Tuning a nanobody against a NO VEIN C-terminal domain-containing protein from Morganellaceae

Target sequence: MNNIKKKGYHREHIYPNESFVQESIEKHFISKGFDIENKPNVDLSCVHPESRESWMIEAKGQSKSIGVDFKTAIGQIIFRMDNDDYKYGIAVPNTKQYLAQINKVPDLVIERLRLVFFVVSEDGSVSTLN

Starting nanobody: QGQLVESGGGLVQPGGSLRLSCADAGSLFNYYYMGWYRQAPGKERELVARISFTGNTKYADFVKGRFTISRDNAKSTLYLQMNSLKPEDTAMYYCAKVNVSFPDGSGYYWGQGTRVTVSA

Computed backbone of the complex, before any changes:
């Protein structure tokens, strides 16, 4: 069997690309005792087996169109907000451009949607904002 | 996550003023909602004032214009200007990083508090 086409042969997870952000947020939730769910069309879905705390999170990395990517992430997560039992978040790298995008989100939107922002640093650590 | 260190508390006469400060050693101060809470002996901790990262403020009803919350993002410092102090303002005052998306308080980060005593 040729294993050369497995994900590990194509690219390394390099900060601040999306795969690094995705891996970091997954490790963060796993370290908190969450189980990863296999759900289509969402970057991370996880549930804590004891508390039943549940999350859906979209991850974005560095790109040529950060403003568009950030708005796309918001749109993606909004279409997932069909279950009051889940918490919803967006994970982005700790870069000046992404932090500026977070600052543009109106307080009313954050409060009404209960939207959570996670910021991933170069060492893989995750900060929960707002 | 950073540490929050409050200062500026003390003993003051009724009608007096104090300015509380809260320094954040963390790197993301500008992106947190920040708040002042207080706890008097035998009472639950209660909101005094809250300020969003864009500067929008909310005050508890008992403040009635006597206190002003502000933030200096360049110095990573939160302030509470307290004027016309009353004996009922006597409490431990806590700085907090507030997460409005977690209404049960589970996402809050707290300082150690600074004591304010208002007495003749």
């Amino acid at each position: 069997m040729n294993n050369i086409k497995k994900k590990g042969y194509h690219r390394e997870h390099i900060y601040p690309n999306e795969s690094f952000v995705q891996e970091s947020i997954e490790k963060h939730f796993i370290s908190k005792g969450f189980d990863i769910e296999n759900k289509p069309n969402v970057d991370l879905s996880c549930v804590h087996p004891e508390s039943r705390e549940s999350w859906m999170i979209e991850a974005k990395g560095q790109s040529k169109s950060i403003g568009v990517d950030f708005k796309t992430a918001i749109g993606q997560i909004i279409f997932r907000m069909d279950n009051d039992d889940y918490k919803y978040g967006i994970a982005v790298p700790n870069t000046k451009q992404y932090l500026a995008q977070i600052n543009k989100v109106p307080d009313l939107v954050i409060e009404r949607l209960r939207l959570v922002f996670f910021v991933v640093s170069e060492d893989g650590s995750v900060s929960t904002l707002n | 996550q950073g540490q929050l260190v409050e200062s500026g508390g003390g003993l003051v006469q009724p009608g007096g003023s104090l300015r509380l400060s809260c320094a954040d050693a963390g790197s993301l101060f500008n992106y947190y909602y920040m708040g002042w809470y207080r706890q008097a002996p035998g009472k639950e901790r209660e909101l005094v004032a809250r300020i969003s990262f864009t500067g929008n403020t909310k005050y508890a009803d008992f403040v009635k214009g006597r206190f002003t919350i502000s933030r200096d993002n360049a110095k990573s410092t939160l302030y509470l200007q307290m004027n016309s102090l009353k004996p009922e303002d006597t409490a431990m005052y806590y700085c907090a990083k507030v997460n409005v998306s977690f209404p049960d308080g589970s996402g809050y980060y707290w300082g150690q508090g600074t004591r304010v005593t208002v007495s003749a």

The site includes the target's helical residues Leu99, Asn103, Asp107 and Glu111, strand residues Trp55, Lys87 and Val116, and loop residues Arg114, Leu129 and Asn130. Numbering runs sequentially along each chain, without an antibody scheme. All structures here are computed, and every verdict on binding is a prediction drawn from them, not a measurement.

Each round mutates the reference, the best binder so far, beginning with the starting nanobody.

Problem 1. Is Pro103→Trp in CDR3 likely to make the binder stickier toward the target?

Solution. No, likely less sticky. The proline has no stable target contact, yet the mutant cannot be placed reliably on the target. Contacts do not explain this, though proline's rigid ring may help shape the loop.

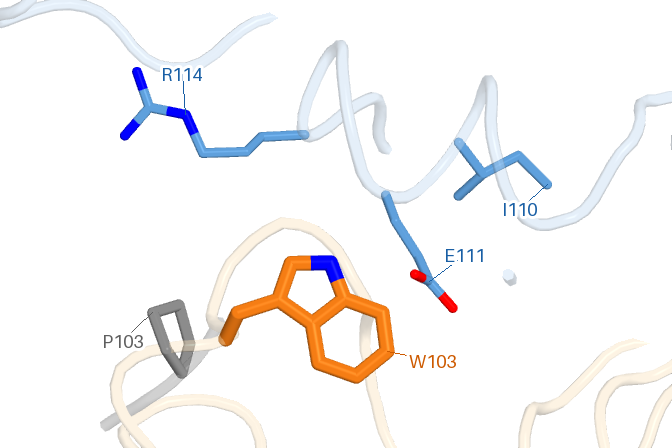
Pro103→Trp near target Ile110, Glu111 and Arg114, with the old side chain gray, the new one orange and target residues blue. Here and below, any dashes link polar atoms that lie close in one sampled model; the discussion ignores those that don't recur across predictions.

Problem 2. Is Leu28→Gln in CDR1 predicted to be a gain-of-affinity mutation?

Solution. No, it reduces predicted affinity. Leu28 only grazes a patch that includes target Leu99, Val119 and Leu129, and glutamine leaves the binding position uncertain. A polar amide may suit these greasy neighbours poorly.

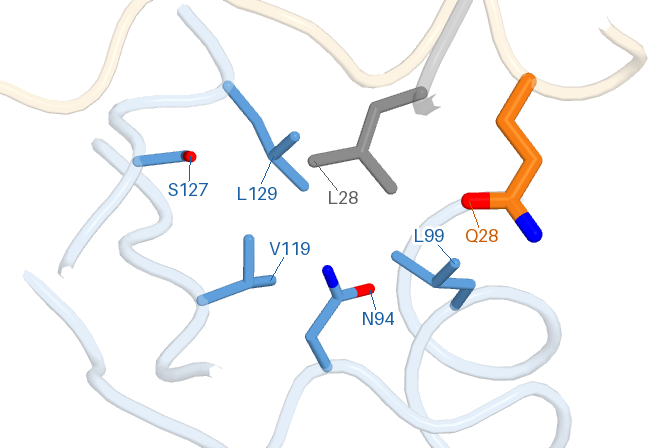
Leu28→Gln beside target Asn94, Leu99, Val119, Ser127 and Leu129.

Problem 3. Do Tyr31→Asn in CDR1 and Asn99→Asp in CDR3 together damage modelled binding?

Solution. They do; modelled binding suffers. Tyr31 rests against target Leu99, Asn103 and Leu129, and binder Asn99 against target Asn130. The mutant gives no trustworthy complex, and either the lost ring or the added charge could be responsible.

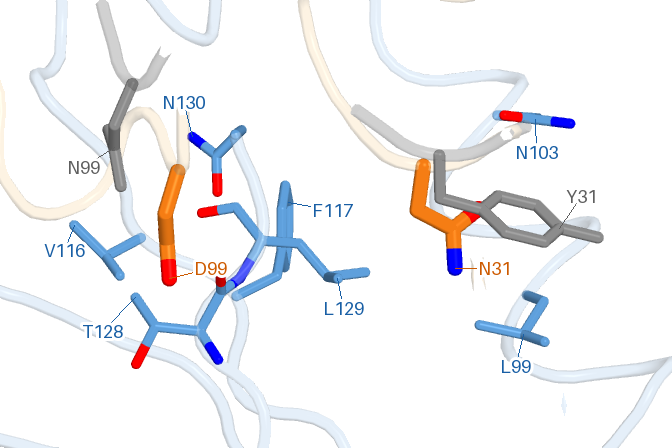
Tyr31→Asn and Asn99→Asp overlaid on the reference pose, with target Leu99, Asn103, Leu129 and Asn130.

Problem 4. Does Asn99→Thr alone improve predicted binding?

Solution. No, it makes predicted binding worse. Asparagine lies against target Asn130, while threonine yields no dependable placement. Its shorter, branched side chain may fit less well beside the target's last residue.

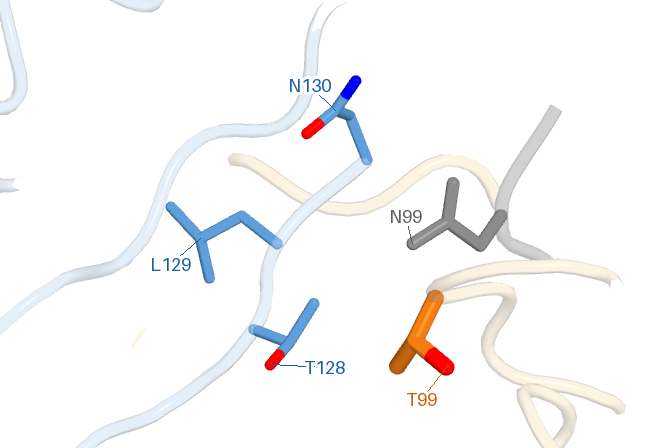
Asn99→Thr overlaid on the reference pose, with target Thr128, Leu129 and Asn130.

Problem 5. Is the target expected to be bound less tightly after Leu28→Ser?

Solution. Yes, a looser hold is expected, and the binder's position is unclear. Serine, like glutamine, puts a polar group in place of leucine, suggesting that even light hydrophobic contact with target Leu99 and Val119 is useful.

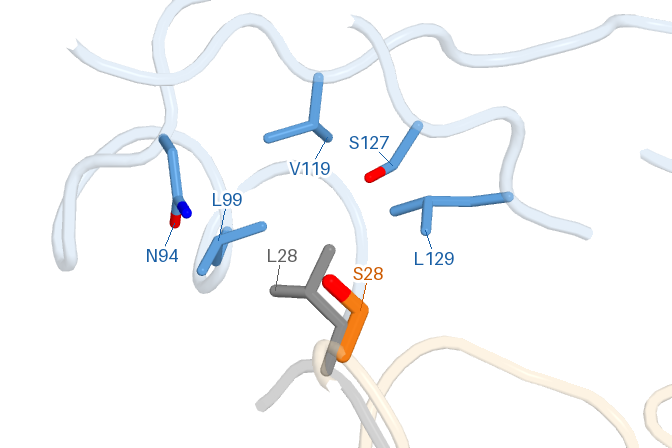
Leu28→Ser overlaid on the reference pose, with target Leu99, Val119 and Leu129.

Problem 6. Is Arg50→Asn in CDR2 likely to make the binder stickier?

Solution. No, likely less sticky. Arg50 forms a salt bridge with target Glu111, which short, neutral asparagine cannot reproduce. That loss may be why no convincing complex emerges.

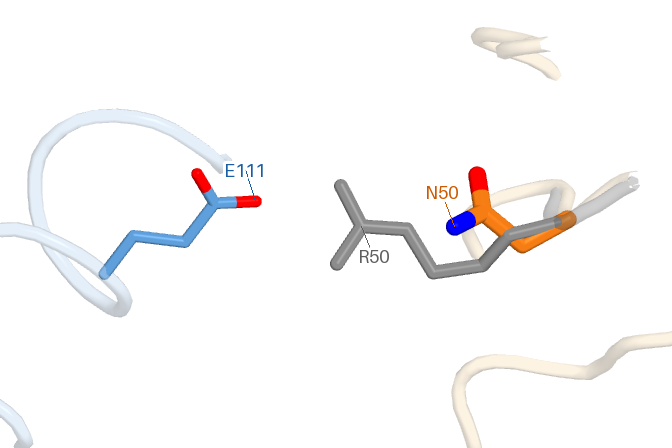
Arg50→Asn overlaid on the reference pose, with target Glu111.

Problem 7. Does Tyr33→Leu in CDR1 bring a gain in computed affinity?

Solution. No, computed affinity falls. Tyr33 both leans on target Asp107 and hydrogen-bonds to it, whereas the mutant has no well-defined placement. Leucine lacks the hydroxyl and the broad aromatic face, and either could matter.

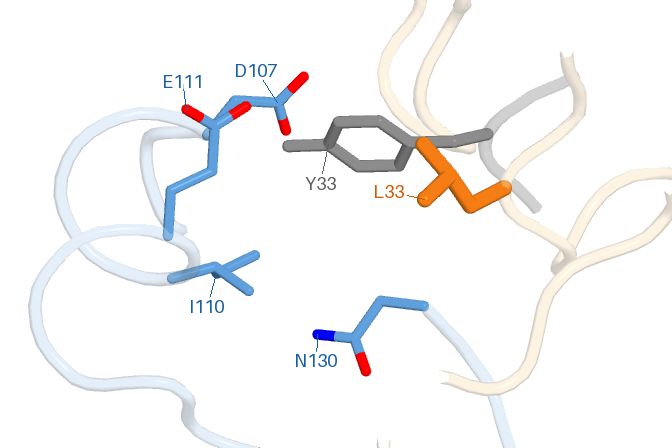
Tyr33→Leu beside target Asp107, Ile110, Glu111 and Asn130.

Problem 8. Is Val100→Asn in CDR3 predicted to damage binding?

Solution. It is; predicted binding suffers. Val100 touches target Glu111 and shares a backbone hydrogen bond with target Asn130. Asparagine could in principle keep that bond, so its unreliable fit suggests that valine's nonpolar shape or preference for an extended backbone counts.

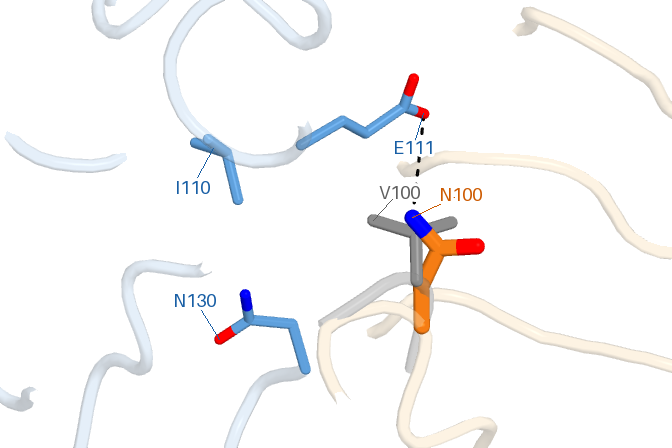
Val100→Asn beside target Ile110, Glu111 and Asn130.

Problem 9. Do Arg50→Lys and Phe53→Gly, both in CDR2, improve modelled binding?

Solution. No, modelled binding worsens. In the reference, Arg50 pairs with target Glu111 and Phe53 lies against target Asn103; the mutant's contacts are uncertain. Lysine keeps the charge with less reach, and glycine trades a ring for flexibility, but their effects cannot be separated.

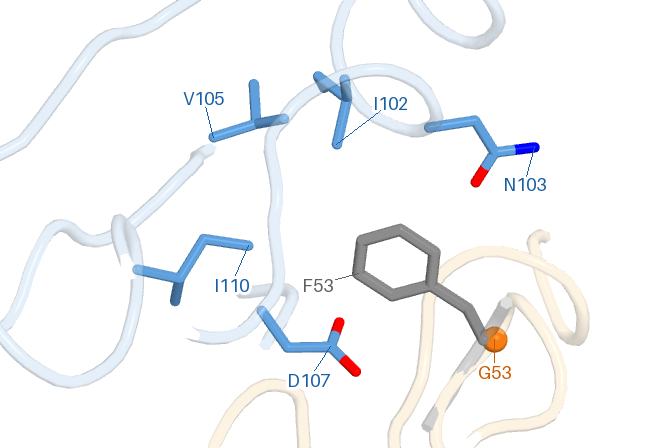
Phe53→Gly overlaid on the reference pose, with target Ile102, Asn103 and Asp107.

Problem 10. Will the modelled binder hold the target less tightly after Tyr31→Leu?

Solution. Yes, less tightly by prediction, with no settled binding position. Leucine is hydrophobic, but that alone seems insufficient: tyrosine's flat ring probably spans target Leu99, Asn103 and Leu129 better.

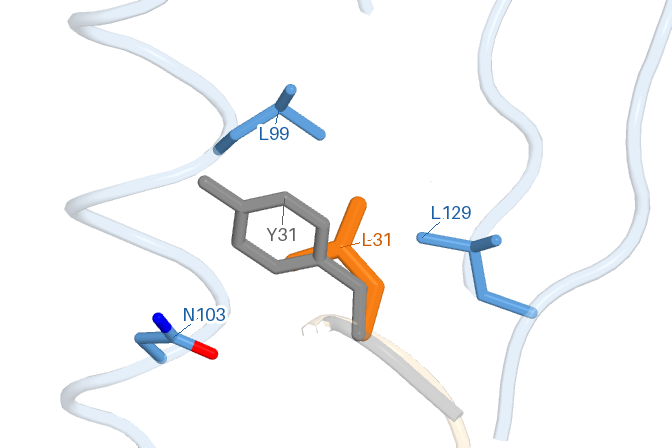
Tyr31→Leu overlaid on the reference pose, with target Leu99, Asn103 and Leu129.

Problem 11. Are Phe53→Ser in CDR2 and Ser101→Tyr in CDR3 likely to make the binder stickier?

Solution. Yes, likely stickier, and both enter the reference. Ser101 touches target Arg114 and hydrogen-bonds to Asn130 and the Leu115 backbone. Tyr101 instead lies against target Lys87, Arg114 and Val116 and hydrogen-bonds to the backbones of Tyr88 and Arg114. Ser53 only brushes target Asn103, where phenylalanine makes fuller contact.

Elsewhere, binder Thr54 gains a hydrogen bond to target Asp107, binder Asn56 settles against that aspartate, and binder Lys58 forms a salt bridge with target Glu111. These gains may outweigh the packing that binder Tyr33 loses with Asp107 and binder Phe102 loses with Lys87 and Val116. Neither mutation can take the credit alone.

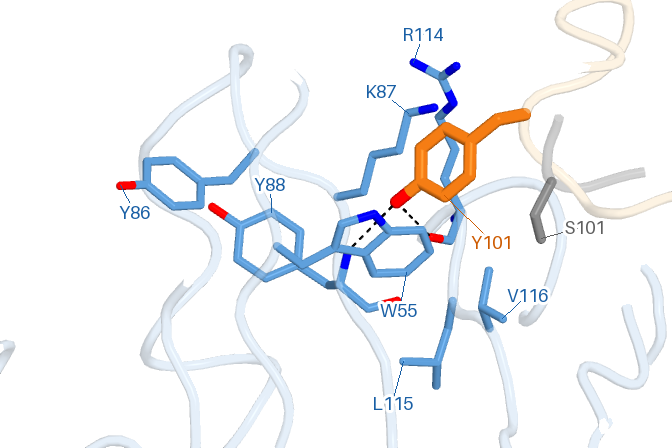
Ser101→Tyr beside target Lys87, Tyr88, Arg114, Leu115 and Val116.

Problem 12. Is Tyr109→Ile in CDR3 predicted to be a gain-of-affinity mutation?

Solution. No, it sharply reduces predicted affinity, and the complex becomes uncertain. Tyr109 has no consistent target contact, so the interface offers no explanation. The ring may support CDR3 from within the binder.

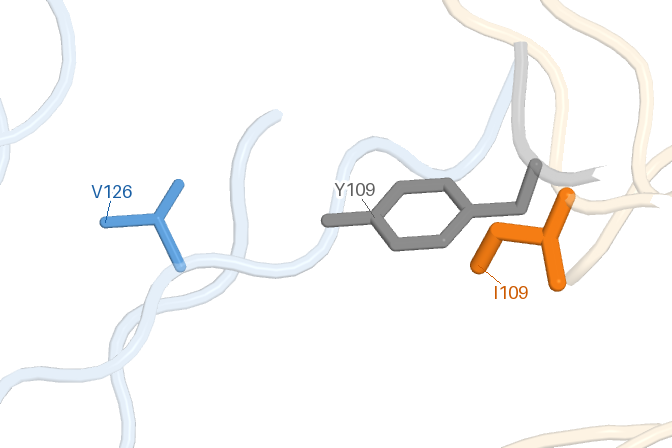
Tyr109→Ile shown with target Val126.

Problem 13. Does Ser52→Arg in CDR2 damage computed binding?

Solution. It does; computed binding suffers badly. Ser52 hydrogen-bonds to target Asp107, and the mutant finds no reliable position. Although arginine complements the aspartate's charge, it is probably too bulky for a spot already surrounded by binder Thr54 and Asn56.

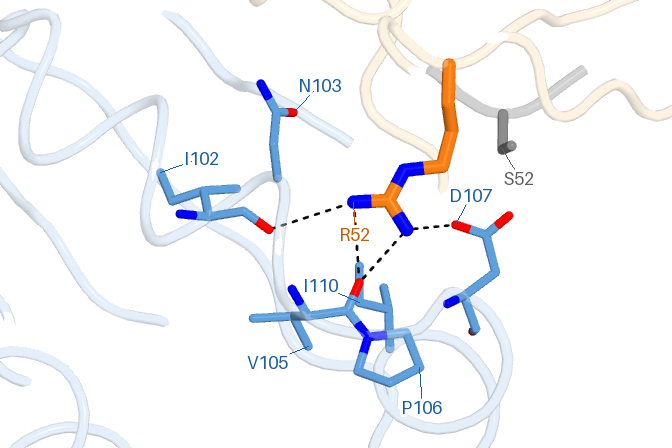
Ser52→Arg beside target Asn103, Pro106, Asp107 and Ile110.

Problem 14. Do Tyr31→Gln and Tyr32→Ile in CDR1 improve predicted binding?

Solution. No, they make predicted binding far worse. Between them the tyrosines cover target Leu99, Asn103, Thr128 and Leu129, and without them no credible complex appears. Lost aromatic packing is a plausible cause, though each mutation's share is unknown.

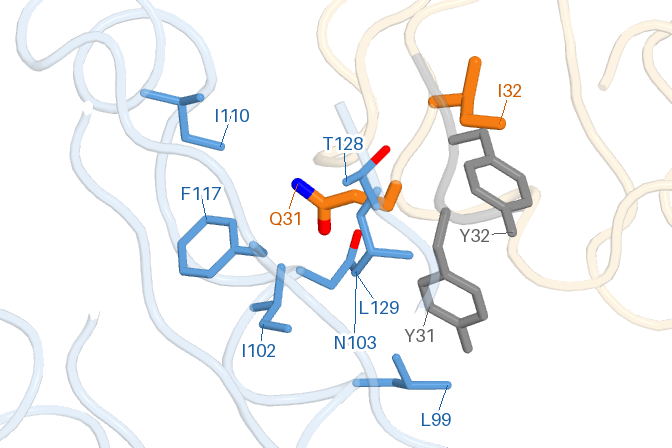
Tyr31→Gln and Tyr32→Ile beside target Leu99, Asn103, Thr128 and Leu129.

Problem 15. Is the target expected to be bound less tightly after Tyr101→Asp?

Solution. Yes, a far weaker hold is expected. Tyrosine's contacts with target Lys87, Arg114 and Val116 give way to an uncertain placement. Despite the positive neighbours, aspartate may be costly to bury against valine and the hydrocarbon stems of lysine and arginine.

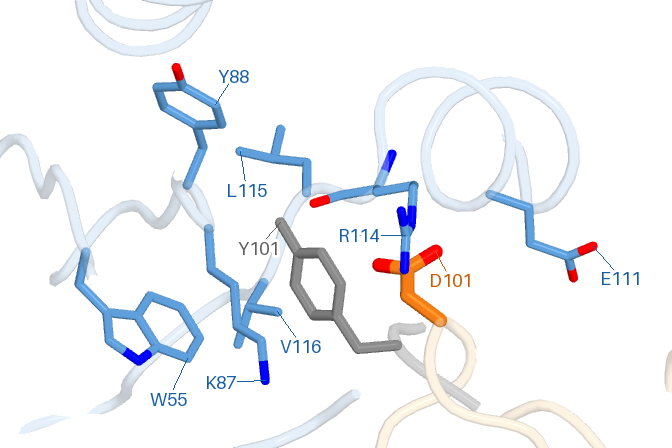
Tyr101→Asp overlaid on the reference pose, with target Trp55, Lys87, Arg114 and Val116.

Problem 16. Is Tyr33→Trp likely to make the binder stickier?

Solution. Yes, likely stickier, and this variant becomes the reference. Tryptophan gives up tyrosine's hydrogen bond to target Asp107 but adds packing against Asp107 and Glu111. It keeps the contacts with target Ile110 and Asn130 and the backbone hydrogen bond with Leu129, while binder Ser53 gains a hydrogen bond to target Asn103. Given leucine's earlier result, aromatic surface seems to matter more here than the hydroxyl.

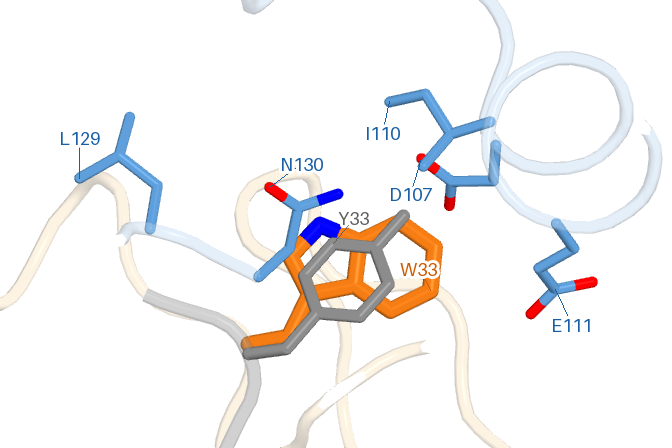
Tyr33→Trp beside target Asp107, Ile110, Glu111, Leu129 and Asn130.

Problem 17. Does Arg50→Met bring a gain in modelled affinity?

Solution. No, modelled affinity drops. The salt bridge to target Glu111 disappears, and methionine makes no lasting contact in its place. Since it is long but neutral, length without charge appears insufficient.

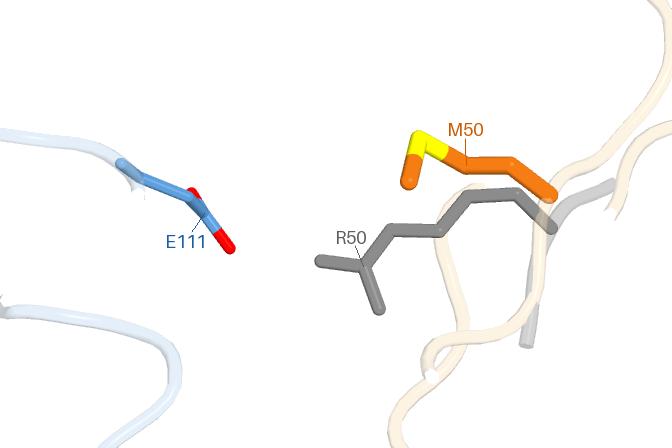
Arg50→Met shown with target Glu111.

Problem 18. Does Tyr101→Ala damage predicted binding?

Solution. It doesn't; predicted binding improves greatly, and alanine joins the reference. Tyrosine's contacts with target Tyr88, Arg114 and Val116 go, while alanine nestles against target Trp55 and Lys87, with a backbone hydrogen bond to the latter. Binder Val100 gains packing with target Ile110, and binder Phe102 with target Glu53 and Trp55. A small, uncharged side chain may let the whole loop seat better.

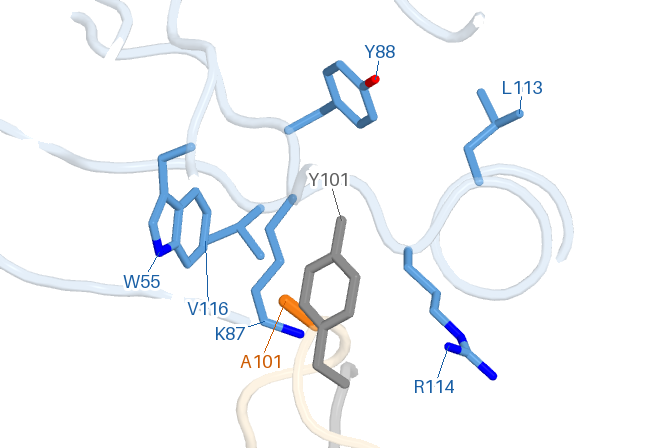
Tyr101→Ala beside target Trp55, Lys87, Tyr88, Arg114 and Val116.

The best design overall carries Tyr33→Trp, Phe53→Ser and Ser101→Ala, and is predicted to bind far better than the start.

Final nanobody: QGQLVESGGGLVQPGGSLRLSCADAGSLFNYYWMGWYRQAPGKERELVARISSTGNTKYADFVKGRFTISRDNAKSTLYLQMNSLKPEDTAMYYCAKVNVAFPDGSGYYWGQGTRVTVSA

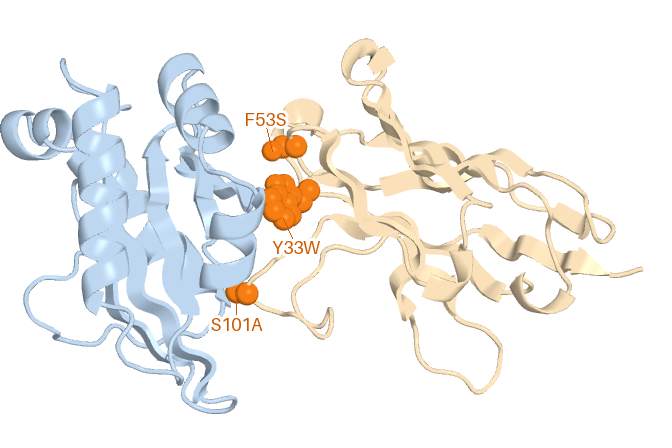
The final complex, with the target pale blue, the binder pale orange and side chains that differ from the start as orange spheres.

For this target, the predictions favor an aromatic CDR1. Binder Tyr31 and Tyr32 cover the surface around target Leu99 and Leu129, binder Trp33 spreads across target Asp107, Ile110 and Glu111, and binder Leu28 adds hydrophobic contact with target Leu99 and Val119. In CDR2 they favor compact polar residues at 52, 53, 54 and 56 for hydrogen bonds to target Asn103 and Asp107, with positive Arg50 and Lys58 facing target Glu111. In CDR3 they favor nonpolar Val100, its backbone paired with target Asn130, followed by small Ala101 and aromatic Phe102 against target Trp55 and Lys87.

The same predictions argue against polar replacements at binder positions 28 and 100, losing the rings at 31 and 33, a neutral residue at 50, bulk at 52 and negative charge at 101. They also favor keeping binder Asn99, Pro103 and Tyr109, which may matter more than their direct contacts suggest.